The target is the HTH-type transcriptional regulator SarZ from Lactobacillaceae.

Target sequence: MSKQDIFYDELCLSVYTTNRYFHQLYQVVLGEYELTYLQYMVLLNIKKQGRCTLAIICHNLDLDTNTLTPVVKKLMMKQWVRRERSIADKRSFELFLTDSAEQRFEFIQNKIAKIQAKLVGNEQQKFTKILKQMHGLNEQVAEIISDLTNED

Starting binder, a 69-residue minibinder: SIEDEFDALWDLLEEAEEKSPPGAAPEFDELQRRLIKIYQMIENGEDEDEIRREMRAVLRDVLRVVRSQ

Predicted complex (target, then binder):
Amino acid sequence: MSKQDIFYDELCLSVYTTNRYFHQLYQVVLGEYELTYLQYMVLLNIKKQGRCTLAIICHNLDLDTNTLTPVVKKLMMKQWVRRERSIADKRSFELFLTDSAEQRFEFIQNKIAKIQAKLVGNEQQKFTKILKQMHGLNEQVAEIISDLTNED
Amino acid sequence: SIEDEFDALWDLLEEAEEKSPPGAAPEFDELQRRLIKIYQMIENGEDEDEIRREMRAVLRDVLRVVRSQ
């Protein structure tokens, strides 16, 4: 096995394990609220967008409607999310956090912030560089995937 | 199962709201609040006969609202 093959394996494995550890880290807090990581990412998108349709969430998370429809349904049953018919397009519905969910989400974000502060410490600039590098990597991988799928 | 029956009723409510004019929103909001209460009864393990009775009442009211449109 070449040194280059070892490097490729390590790159792939490092991305995989980092993602798994962030899931576990967030589940320490999210388990208390009976939320999955995906449910939390949906809530985060709704909070960030202010006005949010299912289509917008699907786009932002790169998931199809068949995956996200049951997630949103469960969040509405648990009173995290409500929907309203759009004034601008009466055929569509917009998603919002409920009033009670706004307070609960703030508590979750505060707990996550404390955990993230342990990770980041006084090294904000280091983690800003890591974030930029991850964004760059994601863009490069997405372009390669697009090129490979379009060549076939 | 009672969970499957509940999921079907929830889907029916959402479909009915989507096909109704916007002016029916208060009626559908009330029906959804009743379904959320029933969901809590299921999660709490309350009596299944009572839960089904409540679901049938919601179903009747969904159909009544749809017919009034």

All structures and all effects on binding described here are computed by a structure prediction model, not measured in a laboratory.

## Step 1: E14M

Can you tell me whether E14M improves or worsens binding to the target?

Result: It improves predicted binding greatly, and this variant replaces the starting design as the baseline. The binder's E14, in helix 1, rests against R83 on a target strand and forms a backbone hydrogen bond with it. M14 does the same, so the contacts alone do not explain the gain. The glutamate has no salt bridge here, and one possibility is that an uncharged side chain is easier to bury.

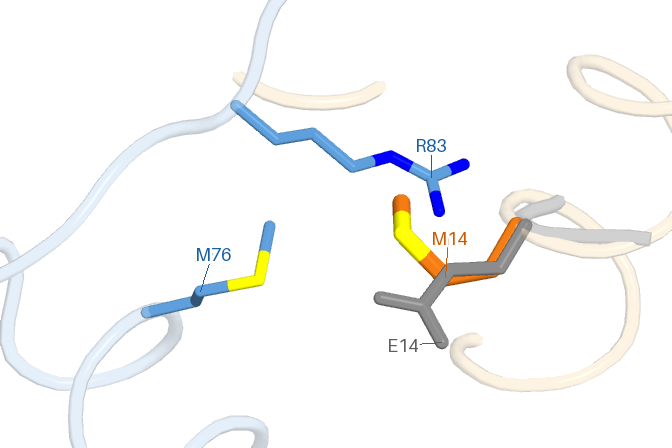
E14M beside target M76 and R83, with the old side chain in gray, the new one in orange and the target's residues in blue. The close-ups each come from a single predicted structure, whose polar contacts are dashed; the text follows the consensus of the predictions, so the two can differ.

## Step 2: M14A and E18L

How does the variant with M14A and E18L compare with the baseline in its affinity for the target?

Result: Its predicted affinity falls far short, and the baseline stays. In helix 1, A14 loses the backbone hydrogen bond to target R83 and only grazes R83 and F93. L18 cannot keep the salt bridge that E18 makes with R83. It lies against target R91, S92 and F93 instead, with a backbone hydrogen bond to R85, while the binder's P22 loses touch with R85. A loosened hold on R83 is a plausible cause, but the two mutations cannot be separated.

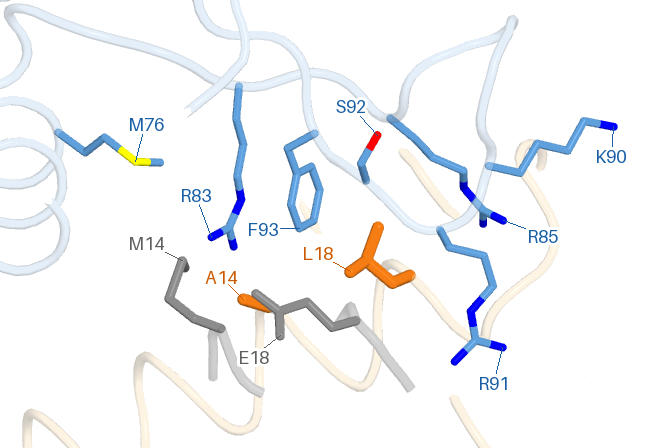
M14A and E18L with target M76, R83, R85, K90, R91, S92 and F93.

## Step 3: D7E and M14F

Would D7E together with M14F strengthen how the binder grips the target?

Result: No, the predicted grip weakens, and neither mutation is kept. In helix 1, position 7 goes from resting on target K73 to just brushing K74. F14 keeps the R83 contacts and also reaches target T69, K73 and M76. Nearby, the binder's W10 trades its packing on K73 for a hydrogen bond to that residue's backbone, and its E15 gains a salt bridge to K73. The rigid ring may disturb the fit around K73 despite the added contacts, though this step does not isolate it.

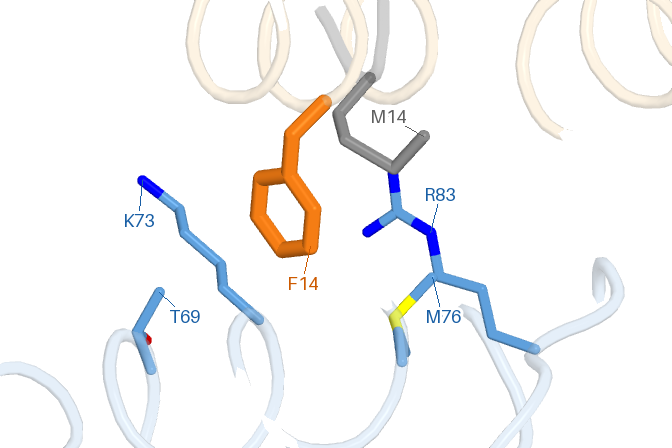
M14F with target T69, K73, M76 and R83.

## Step 4: A57S

Does A57S strengthen or weaken the complex with the target?

Result: It does neither in the prediction, so A57 stays. This position is in the binder's helix 3, and neither alanine nor serine makes lasting contact with the target. A small added hydroxyl away from the interface would be expected to matter little.

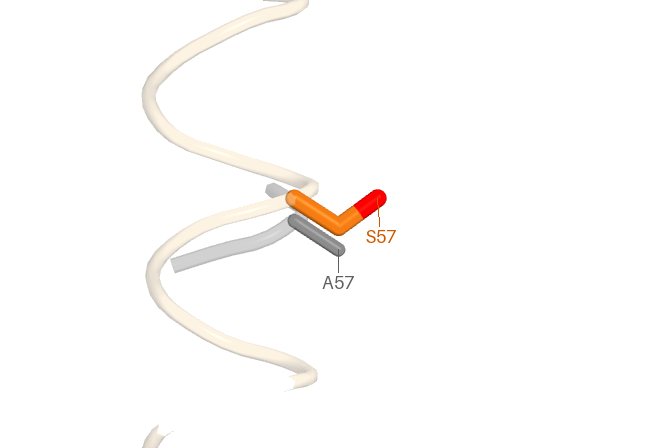
A57S, with no target residue close enough to be drawn.

## Step 5: Y39F

How does Y39F alter the way the binder recognises the target?

Result: Predicted recognition is essentially unchanged, and the baseline keeps Y39. From helix 2, the tyrosine lies against M77 and K78 on a target helix. Phenylalanine, which lacks the hydroxyl, holds on to M77 but loses K78. This suggests that the hydroxyl and the K78 contact add little, and that a ring alone is enough beside the nonpolar methionine.

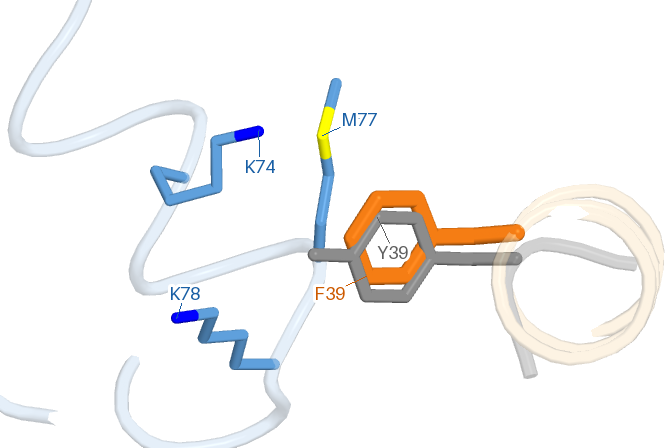
Y39F with target K74, M77 and K78.

## Step 6: D11N

Does the D11N variant represent an improvement in binding to the target?

Result: No, it is a predicted regression, and D11 is retained. This helix 1 aspartate forms a salt bridge with target K73. Asparagine is nearly the same shape but uncharged, and offers the lysine only a hydrogen bond. The binder's Y39 gains a hydrogen bond to target K74, which evidently does not compensate. The negative charge seems to be what counts at position 11.

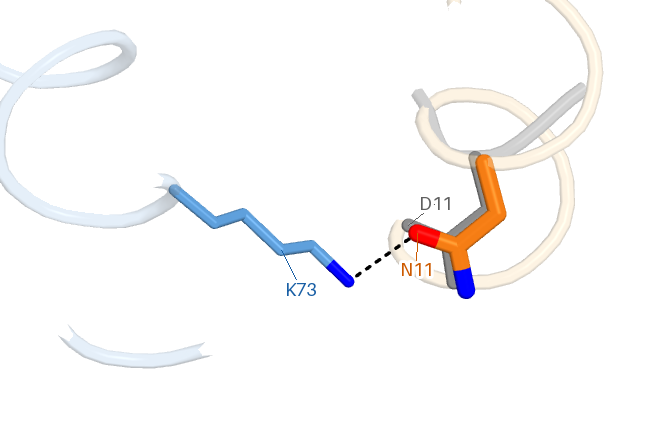
D11N with target K73.

## Step 7: W10F

Can you tell me whether W10F improves or worsens binding?

Result: It worsens predicted binding, so W10 stays. The helix 1 tryptophan sits on target K73, M76 and M77. Phenylalanine touches the same residues, and the binder's M14 picks up a contact with M76, so no lost partner accounts for the decline. The larger tryptophan ring probably covers the methionines and the lysine's hydrocarbon stem more completely.

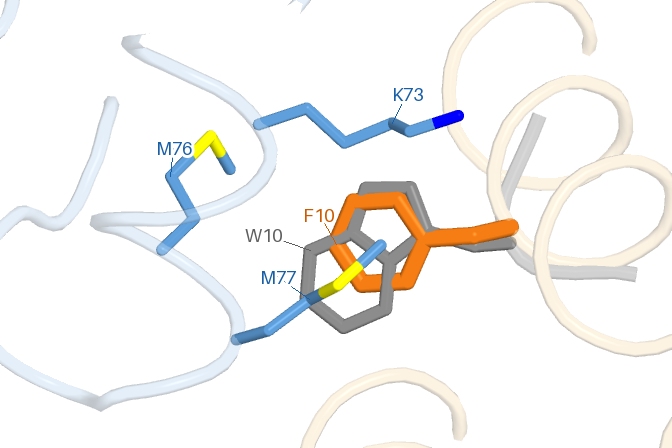
W10F with target K73, M76 and M77.

## Step 8: E17Q and A25D

How does the variant with E17Q and A25D compare with the baseline in affinity?

Result: It outperforms the baseline in predicted affinity and takes its place, so both mutations carry forward with M14. In helix 1, Q17 turns the glutamate's salt bridge with target R83 into a hydrogen bond, while keeping the backbone hydrogen bond to R85 and the contact with F93. In helix 2, A25 has no stable partner, whereas D25 forms a salt bridge with target R85. That new charge pair is an appealing explanation, but this step cannot divide the credit.

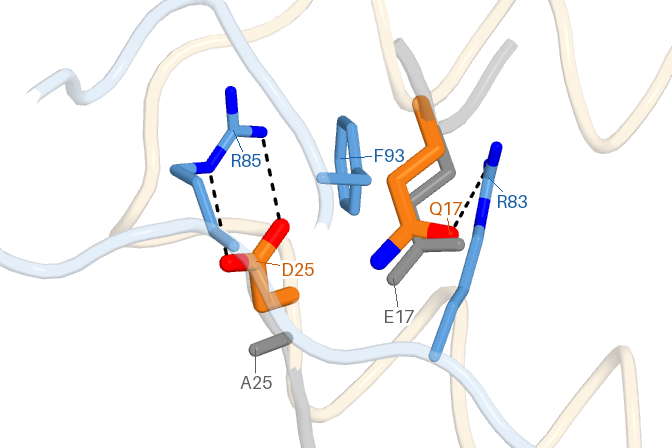
E17Q and A25D with target R83, R85 and F93.

## Step 9: E18N and D25S

Would E18N with D25S strengthen the binder's grip on the target?

Result: No, the modelled grip is weaker, and both mutations are dropped. N18 replaces the salt bridge to target R83 with a hydrogen bond, leaves F93 and gains a backbone hydrogen bond to R85. S25 loses the salt bridge to R85 and finds no other partner. Each mutation takes a negative charge away from a target arginine, so either or both may be responsible.

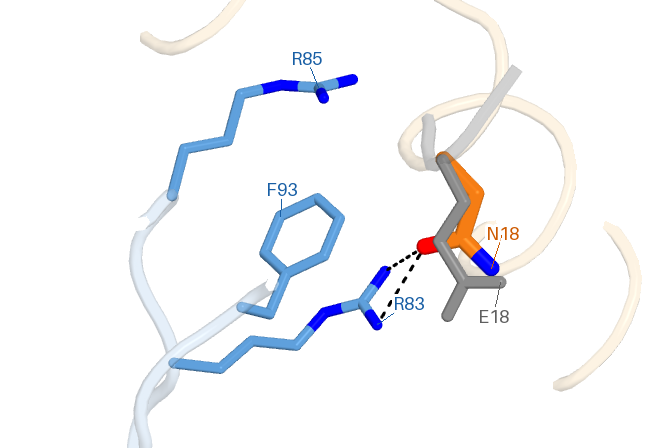
E18N with target R83, R85 and F93.

## Step 10: D25H and Q40N

Do D25H and Q40N together strengthen or weaken the complex?

Result: They weaken the predicted complex, and the baseline is unchanged. Both sit in helix 2. H25 gives up the salt bridge to target R85, and the shorter N40 loses the faint contact that Q40 has with target Q79. Elsewhere, the binder's E18 adds packing on R83 and a backbone hydrogen bond to R85, and its Y39 touches K78. The missing salt bridge looks the likelier cause, although Q40N may contribute.

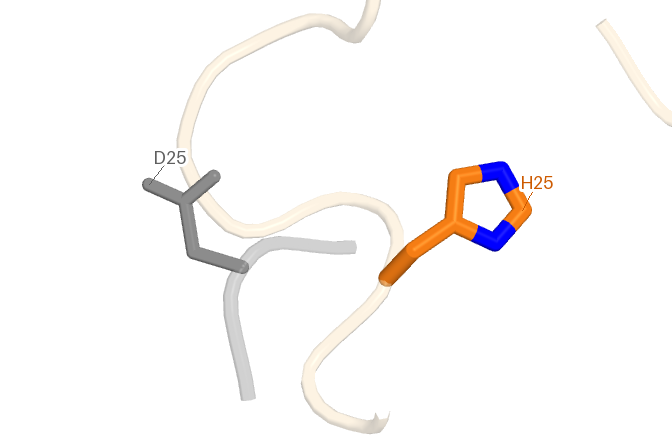
D25H, with the old binder laid onto the new pose and no target residue close enough to be drawn.

## Step 11: D25Q

How does D25Q alter recognition of the target?

Result: Predicted recognition becomes far worse, and D25 stays. Glutamine is polar but neutral. It loses the salt bridge to target R85 and merely skims F93, while the binder's E18 gains some packing on R83. As a lone mutation, this isolates the importance of D25, most likely through its charge. It also fits steps 9 and 10, which lose the same salt bridge.

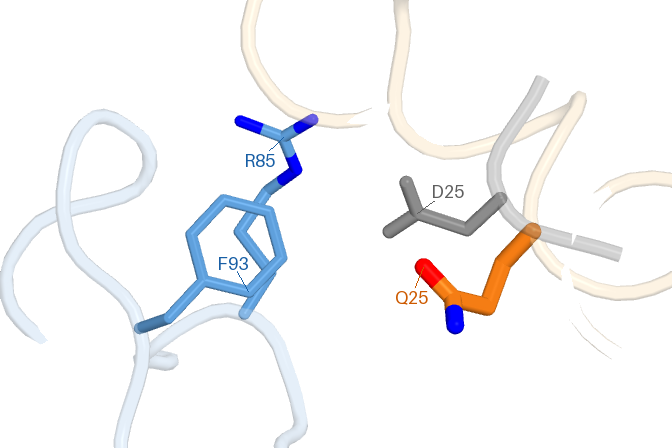
D25Q with target R85 and F93.

## Step 12: M14G and E18D

Does the variant with M14G and E18D represent an improvement in binding?

Result: No; predicted binding is neither better nor worse, and the baseline stands. G14 has no side chain to lay against target R83 but keeps the backbone hydrogen bond. D18 loses contact with F93 but keeps the salt bridge to R83. Both of these polar links are lost in step 2, which may explain the different outcomes. The methionine's packing appears dispensable here, so the gain in step 1 may owe more to removing the glutamate.

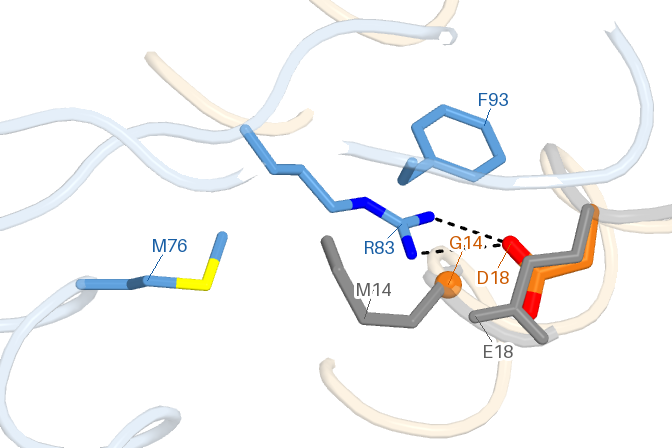
M14G and E18D with target M76, R83 and F93.

## Step 13: S20E and P22Q

Can you tell me whether S20E with P22Q improves or worsens binding?

Result: Neither; the pair looks neutral in the prediction and is not adopted. Position 20, in the loop after helix 1, keeps its backbone hydrogen bond to target R85, and the glutamate finds no salt bridge. At the start of helix 2, Q22 rests on target R85 and K90 just as proline does. With the contacts preserved, side chain identity seems to matter little at these positions.

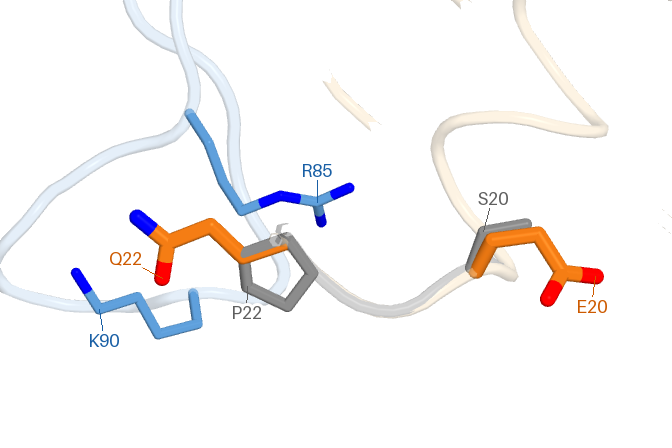
S20E and P22Q with target R85 and K90.

## Step 14: E18D

How does the variant with E18D alone compare with the baseline in affinity?

Result: Its predicted affinity matches the baseline closely, and E18 remains. The shorter aspartate still forms the salt bridge with target R83 but no longer touches F93. Charge therefore seems more important than length here, consistent with the poorer variants that carry leucine or asparagine, though each of those has a second mutation. The result also suggests that E18D is not masking a cost of M14G in step 12.

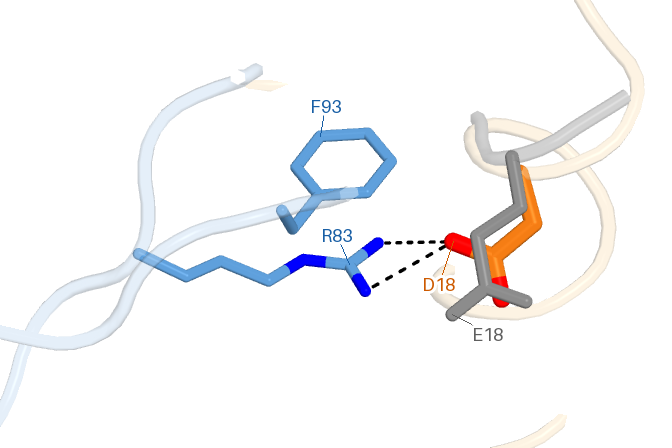
E18D with target R83 and F93.

## Step 15: F6L

Would F6L strengthen how the binder grips the target?

Result: No, predicted binding stays roughly where it is, and F6 is kept. Near the start of helix 1, leucine leans on target M77 as phenylalanine does, and the binder's Y39 adds contacts with K74 and K78. A sizeable nonpolar side chain appears sufficient here, whether or not it is aromatic.

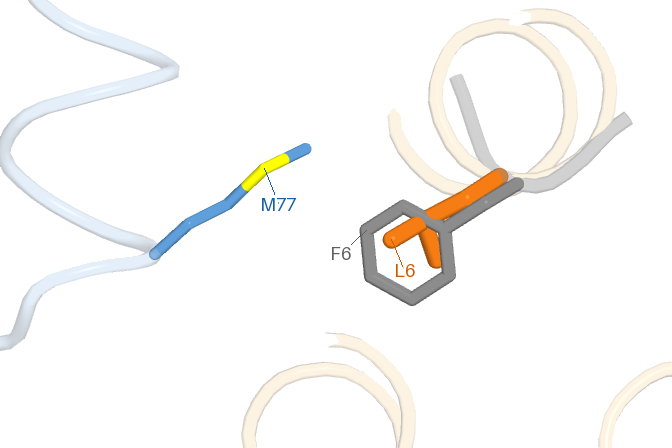
F6L with target M77.

## Step 16: W10F and D25P

Do W10F and D25P together strengthen or weaken the complex?

Result: They weaken the modelled complex greatly, and both are discarded. F10 again touches target K73, M76 and M77 with a smaller ring. P25 loses the salt bridge to R85 and may also strain helix 2, while the binder's E18 gains packing on R83. W10F and replacement of D25 are each unfavorable alone, in steps 7 and 11, so both probably contribute.

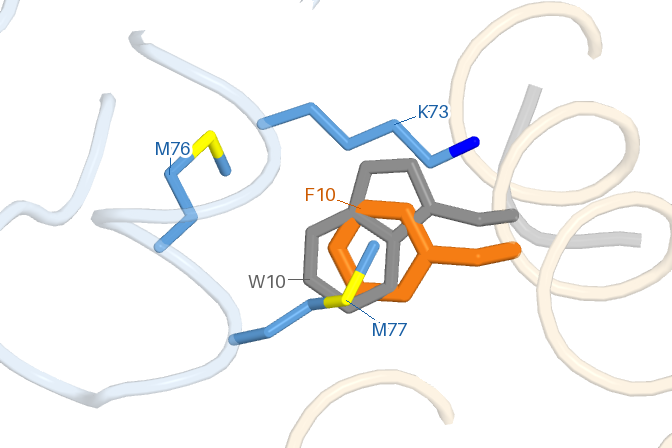
W10F with target K73, M76 and M77.

## Step 17: Q32M

How does Q32M alter the way the binder recognises the target?

Result: Recognition stays about the same in the prediction, and Q32 remains. This helix 2 glutamine is only just in reach of target M76. Methionine could in principle offer M76 a nonpolar partner, but it makes no sustained target contact, although the binder's M14 now touches M76. Position 32 seems too peripheral for this swap to matter.

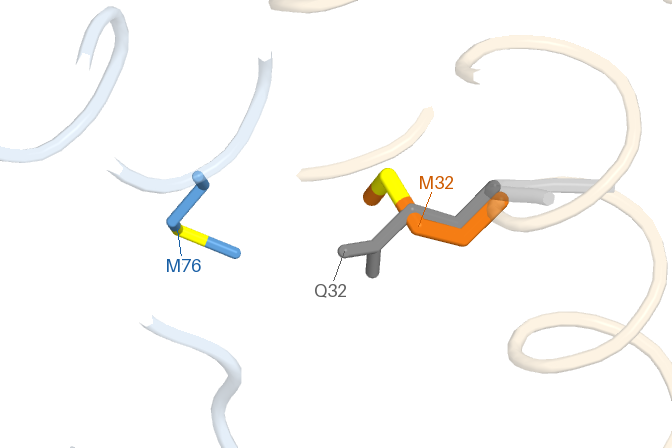
Q32M with target M76.

## Step 18: D7E

Does the variant with D7E alone represent an improvement in binding?

Result: No; computed binding is about level with the baseline, which keeps D7. The aspartate only brushes target K73 and M77, whereas the longer glutamate forms salt bridges with K73 and K74 and rests on M77. These new contacts bring no clear gain, perhaps because exposed, flexible lysines are already well served by water. The outcome points toward M14F as the problem in step 3, though the baseline has changed since then.

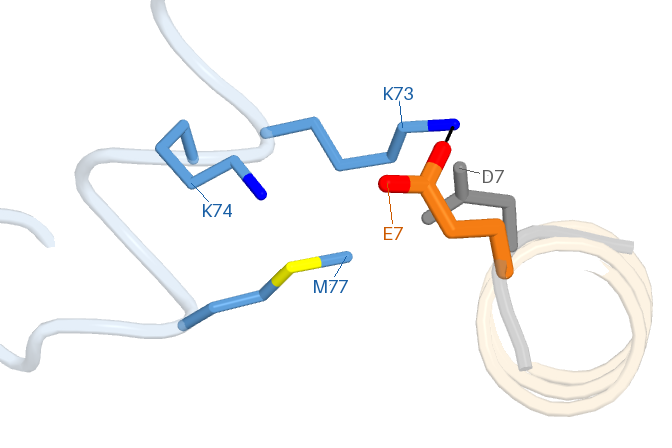
D7E with target K73, K74 and M77.

## Step 19: P22D

Can you tell me whether P22D improves or worsens binding?

Result: Neither; it is predicted to be neutral, and P22 stays. Aspartate preserves the contacts with target R85 and K90 and adds a salt bridge to K90. That lysine sits in a target loop, where mobility and exposure to water may make a charge pair worth little.

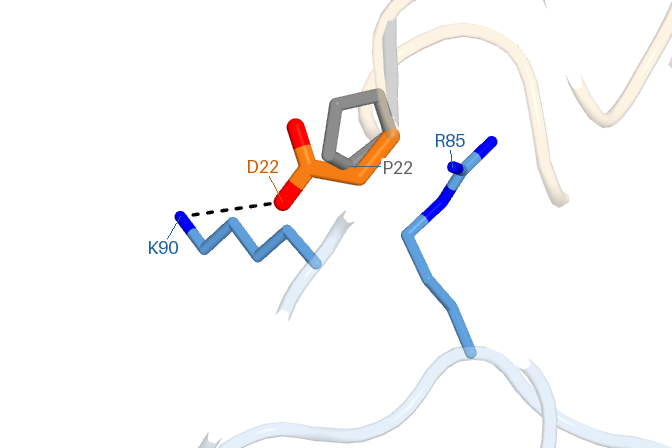
P22D with target R85 and K90.

## The best design

The best design is the baseline from step 8, carrying E14M, E17Q and A25D. Its interface is modelled with confidence, and its predicted binding is far better than that of the starting design.

Final sequence: SIEDEFDALWDLLMEAQEKSPPGADPEFDELQRRLIKIYQMIENGEDEDEIRREMRAVLRDVLRVVRSQ

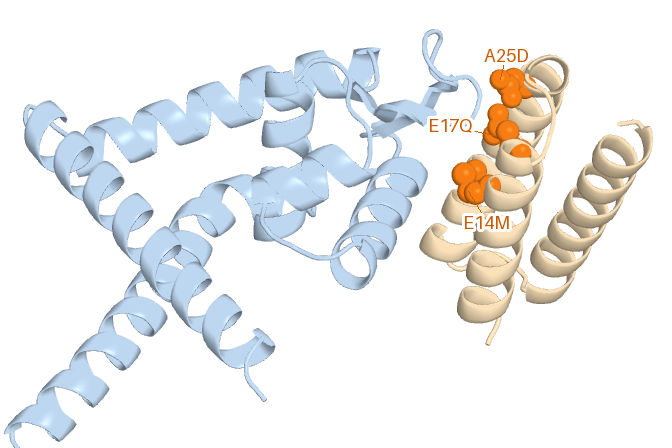
The whole final complex, with the target in pale blue, the binder in pale orange and the side chains that differ from the start as orange spheres.

## What the target wants from a binder

On the target helix bearing K73, M76 and M77, the predictions favor nonpolar cover with an acid beside it. Binder position 10 prefers tryptophan to phenylalanine, and position 11 prefers aspartate, paired with K73, to asparagine. Around M77, position 6 accepts phenylalanine or leucine, and position 39 accepts tyrosine or phenylalanine.

At the target's strand arginines, the predictions favor well-placed negative charges: above all D25 for R85, and glutamate or aspartate at position 18 for R83. Position 14 does much better with methionine than glutamate, and tolerates glycine alongside D18, with the backbone hydrogen bond to R83 intact. Q17 contacts R83, R85 and F93, though its own benefit is never isolated.

The predictions argue against replacing D25, neutralising D11 or shrinking W10, and, less certainly, against an uncharged residue at 18 or phenylalanine at 14. Extra salt bridges from positions 7 and 22 bring no clear predicted gain, so where a charge sits appears to matter more than how many contacts it adds.